Side-chain edits in a nanobody designed against an Asbolus verrucosus protein

The target is a PBP GOBP domain-containing protein from Asbolus verrucosus.

Target sequence: MKYLGFTLLVIAFAAEILTANGSQPTKEETCATEAGVEQEKVKGFEKGEFYEDSKLKDYVFCLSKKIGFQNDAGDFRNDFLHLISSIGGQKGKAFLSKCAVKKDTPRETAYQFFKCFYNNKLQEQETSSSG

Starting nanobody, numbered sequentially rather than by an antibody scheme: QVQLVESGGGLVQAGGSLKVSCAASGRTFSIILMAWFRQAPGKEREFVSGINRFGDTDYADSVKGRFTISRDNTKNTVSLQMDSLKPEDTAVYYCAAAVADEYGNFRPGTGLYWGQGTQVTVSS

Predicted structure:
């Protein structure tokens, strides 16, 4: 068995990932590296498995800053809240009122927001035009 | 699964105009909102303008009446026409897209895509 064949296969997978994302890592990849969170917990979080893990919460806080939901101090950014409400209209505003709630720390605020967001699911609200 | 590429940045004198554009590729049918953000040196990234798939637009107060966002669904392109530019408008301008998943849900951790940014510099 030649090392060369195995090495080329690994390089091909890496090239496909880079091509799909261009030359930049995803915000998920960047935040996972910064927080030092285990990939298993990140994947679980995406599936609704909300571990009480500080590195996972740091990961989620990093994401919240990358998407513009919180600043470094953990304050909600009103401009991005406006963007989210534009997606969901009245349902989006109600959703933010329920889920964009300040907790004891910035990372807990971020973690509970994403958990609330996952549990309450926000769909694009098309204004009913049947009227 | 969505890729965004900004273009049109550059150097322009105060009072001038510039148009930046964002081309989306990939699963663009799932895009429900496109927006522009900007980040000046030493400052946090801030919302500039957005447009939803129904054509409704929104703008930050700081760009009121000077910037116009438009979208061409046939080319999957959103553009920001920037008139009466000021040195304060100097920033990297980022395109963002909000995408619904296969079930029609928006998920902020995975449903937001960003371009790499385009530099706009407004000289005095």

All structures and changes in binding described here are computed predictions, not measurements.

(1) The first variant carries Arg107Tyr in the binder's CDR3, where the arginine hydrogen-bonds to the backbone of target Glu46 and rests against Tyr118. Its predicted binding is likely worse than that of the starting design, which remains the current lead. No reliable pose emerges, but losing the arginine's hydrogen bond may be the cost.

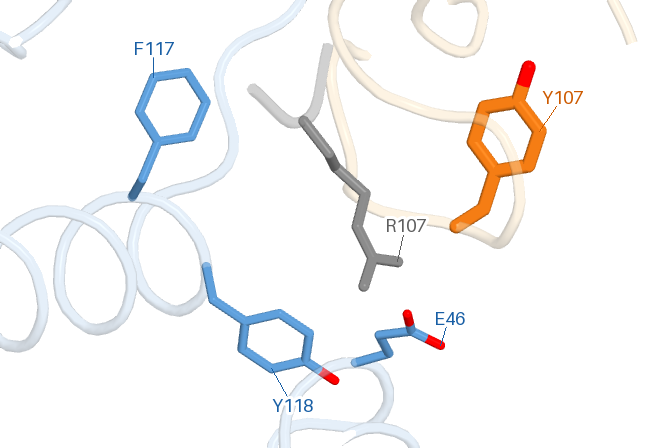
Arg107Tyr is laid onto the earlier pose near target Glu46, Phe117 and Tyr118, with the old side chain gray, the new one orange and target residues blue. In every panel, a dashed line is a polar contact in that particular model; a bond that most other predictions lack is treated as absent in the text.

(2) Asn105Lys replaces a CDR3 asparagine that hydrogen-bonds to target Gln123. The edit makes for a worse predicted binder and is dropped. The variant cannot be placed with confidence; a long, positive side chain may be a poor substitute for a short amide so near target Lys121.

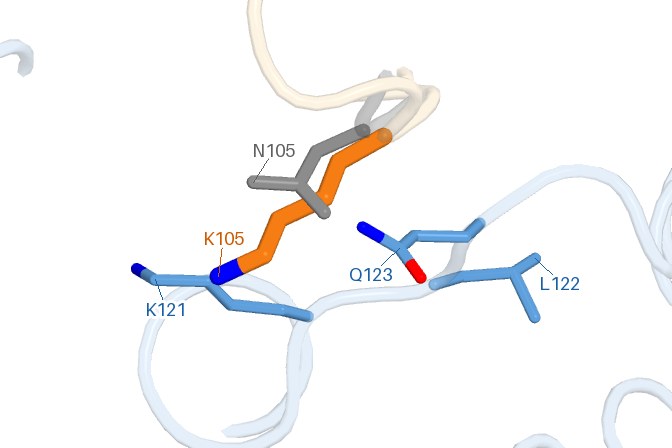
Asn105Lys is laid onto the earlier pose near target Lys121, Leu122 and Gln123.

(3) Asn52Thr alters a CDR2 residue that only grazes target Ser86. It is predicted to weaken binding and is not kept. The binding arrangement becomes uncertain, and so faint an original contact does not explain the loss.

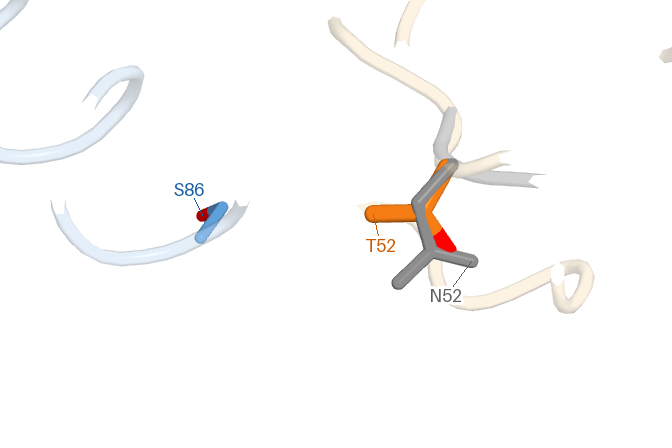
Asn52Thr is laid onto the earlier pose beside target Ser86.

(4) The next edit is Gly104Leu, at a CDR3 glycine in marginal contact with target Gln123. The computed outcome is a decline, and the glycine stays. There is no dependable pose to inspect, though the loop may need glycine's backbone freedom or lack room for leucine.

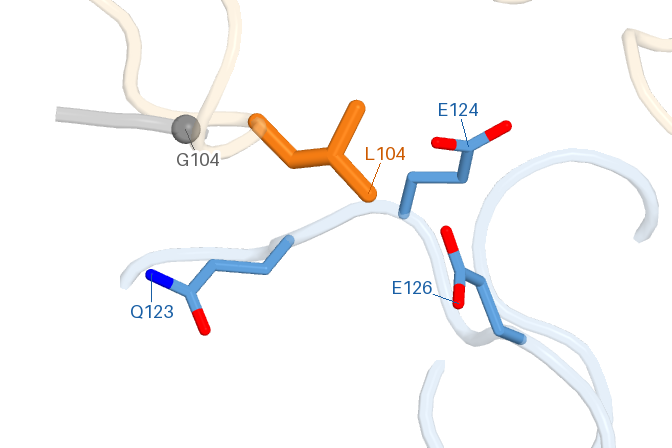
Gly104Leu is laid onto the earlier pose near target Gln123, Glu124 and Glu126.

(5) Tyr103Ser removes an aromatic ring from a CDR3 position that scarcely reaches target Gln123. The predicted effect on binding is negative, so the current lead stands. The variant has no well-defined pose, and target contacts offer little explanation; the ring may instead support the loop's own shape.

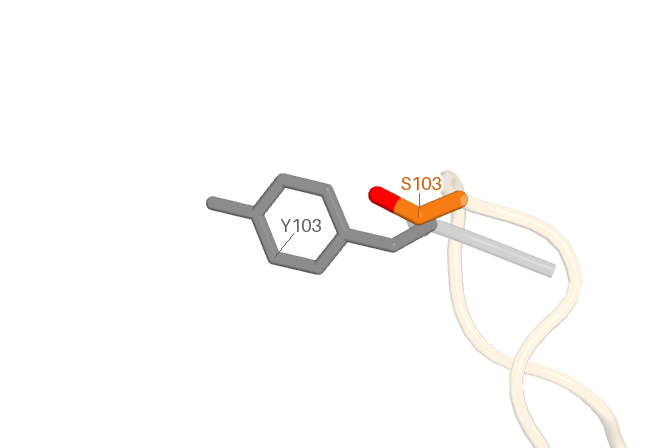
Tyr103Ser is laid onto the earlier pose, with no target residue close enough to be drawn.

(6) Phe106Val shrinks a CDR3 side chain that lies against target Ile84, Ile87 and Phe117. Predicted binding deteriorates, and the edit is discarded. Although no trustworthy pose results, valine is probably too short to fill the hydrophobic space among these helical residues.

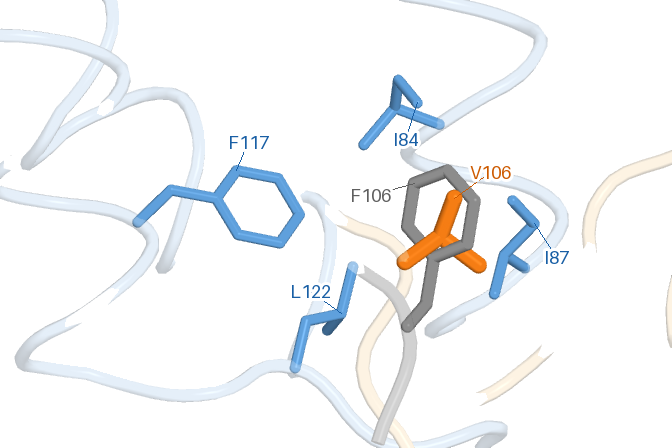
Phe106Val is laid onto the earlier pose among target Ile84, Ile87, Phe117 and Leu122.

(7) In CDR1, Leu33Tyr changes a leucine that contacts target Leu83 and Ile87. Predicted binding is likely better than before, and this variant becomes the current lead. Tyrosine keeps both contacts and adds Ser86, suggesting that its broad ring covers more of the helix. Elsewhere, binder Gln1 meets target Thr26, binder Glu44 hydrogen-bonds to target Asn78, and binder Arg45 settles against target Asp79, while binder Arg107 loses its hydrogen bond to target Glu46. The gain may therefore be partly indirect.

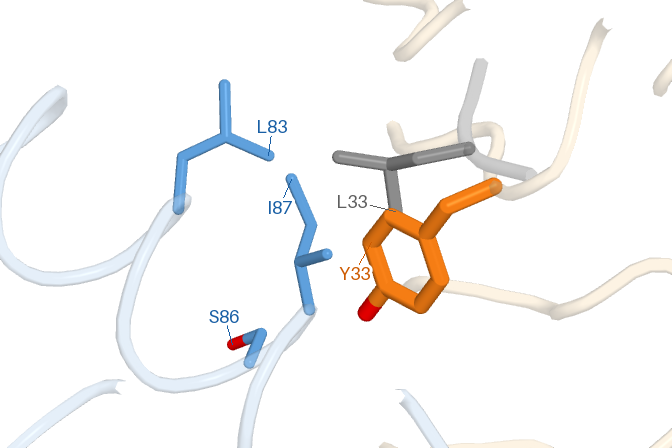
Leu33Tyr is shown with target Leu83, Ser86 and Ile87.

(8) Arg53Pro replaces a CDR2 arginine that lies against target Glu124 and forms a salt bridge with it. The edit makes for a far worse predicted binder and is rejected. No convincing pose is found. Proline cannot pair with the acid, and its restricted backbone may also distort the loop.

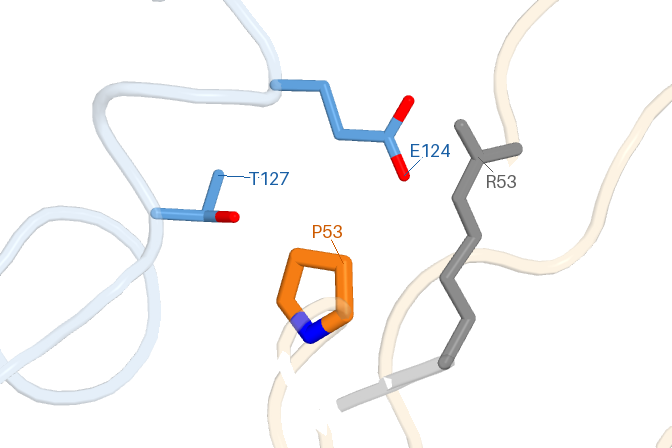
Arg53Pro is laid onto the earlier pose near target Glu124 and Thr127.

(9) Gly109Leu adds a side chain at a CDR3 position that only brushes target Lys27, Leu63, Ile67 and Phe114. It is predicted to strengthen binding and joins Leu33Tyr in the current lead. The leucine nestles against target Phe45, Leu63 and Phe114, although binder Arg45 no longer packs against target Asp79. Filling a hydrophobic pocket that glycine leaves vacant is the likely benefit.

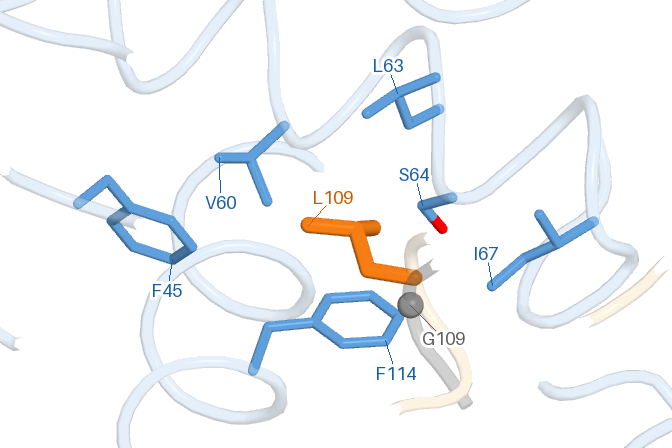
Gly109Leu is shown among target Phe45, Val60, Leu63, Ser64, Ile67 and Phe114.

(10) The binder next receives Thr110Asp, at a CDR3 threonine resting on target Glu28. The computed outcome is a large decline, and the threonine is retained. The aspartate makes a backbone hydrogen bond to target Lys27 but brings its negative charge close to Glu28, and the pose shifts. CDR2 gains contacts with target Gln125, Glu126 and Thr127, while the binder's framework loses both the Phe37 contact with target Leu83 and the Arg45 salt bridge to target Asp79. Repulsion between the two acids plausibly drives this displacement.

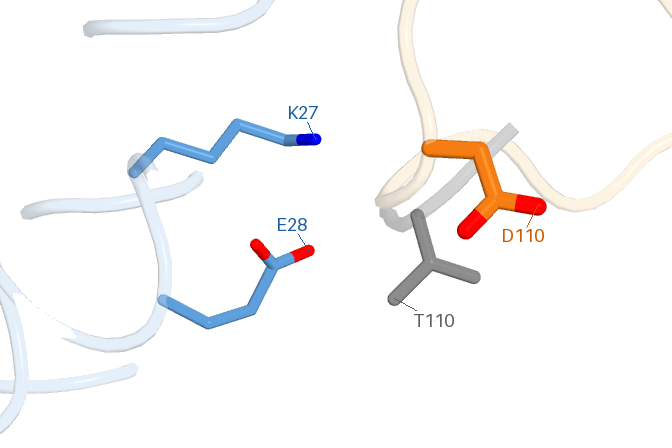
Thr110Asp is shown with target Lys27 and Glu28.

(11) Arg107Tyr is tried again, now in a lead whose arginine rests on target Tyr118 and sits near the like charge of Lys121, without the hydrogen bond to Glu46. The predicted effect is about neutral, and the edit is not adopted. Tyrosine preserves the Tyr118 contact. The contrast with the first variant suggests that this swap costs little when the arginine has no hydrogen bond to lose.

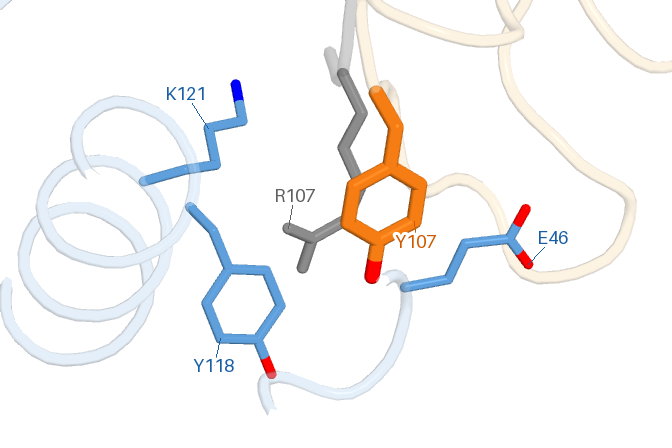
Arg107Tyr is shown with target Glu46, Tyr118 and Lys121.

(12) Ile32Leu exchanges a CDR1 residue touching target Glu124 for its isomer. Predicted binding holds roughly steady, and the current lead is unchanged. Leucine makes the same contact, so the branching of this side chain appears to matter little.

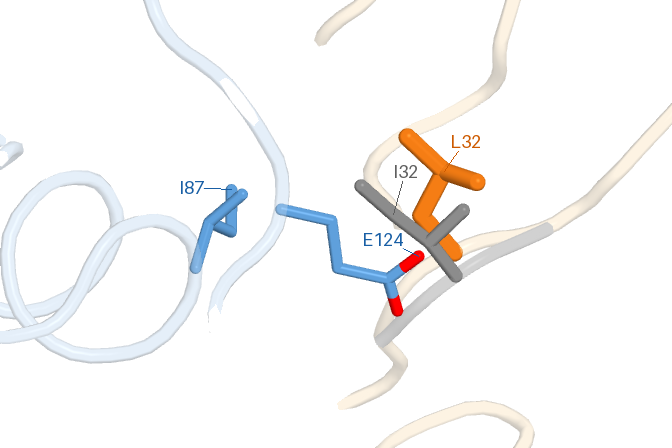
Ile32Leu is shown with target Ile87 and Glu124.

(13) Tyr33Arg replaces the CDR1 tyrosine spanning target Leu83, Ser86 and Ile87. Predicted binding is likely worse than that of the current lead, which keeps its tyrosine. Arginine hydrogen-bonds to Ser86 and still touches Ile87, but gives up Leu83. Binder Asp56 gains a hydrogen bond to target Ser128, while binder Arg45 loses its salt bridge to target Asp79. The new hydrogen bonds apparently do not repay the lost hydrophobic cover and charge pairing.

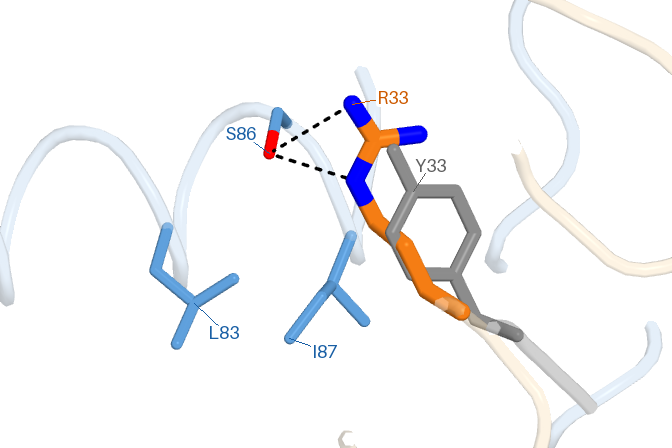
Tyr33Arg is shown with target Leu83, Ser86 and Ile87.

(14) Asp56Leu changes a CDR2 aspartate that has no consistent contact with the target. It makes for a better predicted binder and is carried into the current lead. The leucine lies along target Gln125, Thr127 and Ser128. Nearby, binder Asn52 gains a hydrogen bond to the backbone of target Gln125, and binder Phe54 meets target Glu126. Contacts from binder Ala98 to target Ile87 and from binder Pro108 to target Ile84 are lost. The gain may come from added packing, from removing a negative charge near an acidic loop, or from both.

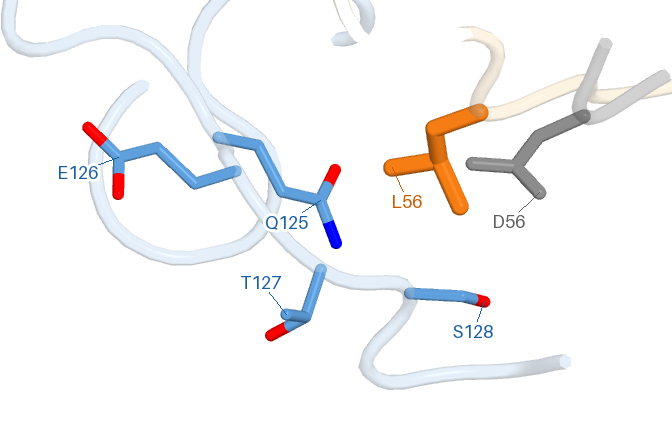
Asp56Leu is shown with target Gln125, Glu126, Thr127 and Ser128.

(15) Tyr33Asp puts an acid in place of the CDR1 ring that covers target Leu83, Ser86 and Ile87. It is predicted to weaken binding greatly and is set aside. Aspartate touches only Ile87. Binder Ile32 and Arg53 lose their contact and salt bridge, respectively, with target Glu124, and binder Asn52 loses its hydrogen bond to target Gln125. A short, charged side chain probably suits this largely hydrophobic patch poorly, and its effects seem to spread to the neighboring contacts.

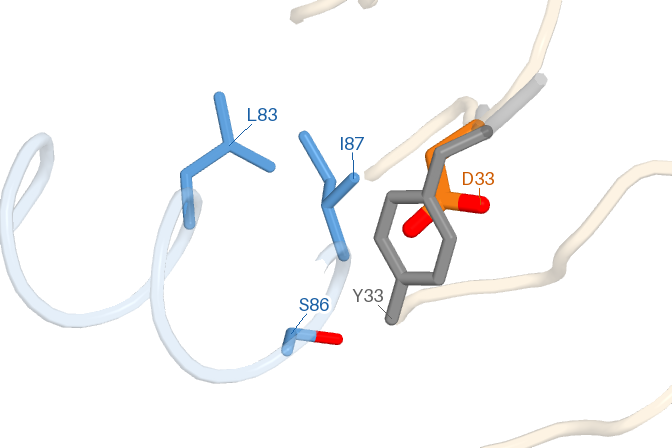
Tyr33Asp is shown with target Leu83, Ser86 and Ile87.

The best design overall is Leu33Tyr/Asp56Leu/Gly109Leu. Its interface is modelled with confidence, and its predicted binding is far better than that of the starting nanobody.

Final sequence: QVQLVESGGGLVQAGGSLKVSCAASGRTFSIIYMAWFRQAPGKEREFVSGINRFGLTDYADSVKGRFTISRDNTKNTVSLQMDSLKPEDTAVYYCAAAVADEYGNFRPLTGLYWGQGTQVTVSS

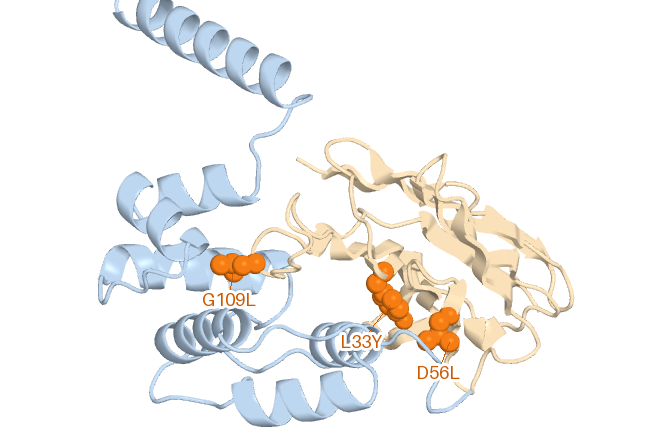
The whole final complex is shown with the target pale blue, the binder pale orange and the side chains that differ from the start as orange spheres.

For this target, the predictions favor thorough hydrophobic coverage of the helices. In the binder's CDR3, they favor a large ring at 106 against target Ile84, Ile87 and Phe117, and leucine over glycine at 109, which in the final model reaches target Phe45, Val60, Leu63 and Phe114. Binder Pro108 and Leu112 extend this packing, though neither is varied here. At binder position 33, tyrosine is the best of the residues tried, covering target Leu83, Ser86 and Ile87.

Along the target loop from Glu124 to Ser128, the predictions favor keeping binder Arg53 for its salt bridge, Asn52 for its hydrogen bond to the target backbone, and leucine rather than aspartate at 56. They also support retaining binder Tyr103, Gly104 and Asn105, although the reasons are less certain. Binder position 32 accepts either isoleucine or leucine, whereas 107 tolerates tyrosine in only one of the two settings tried. The changes to avoid are a charge at 33, an acid at 110 beside target Glu28, proline at 53 and a small side chain at 106.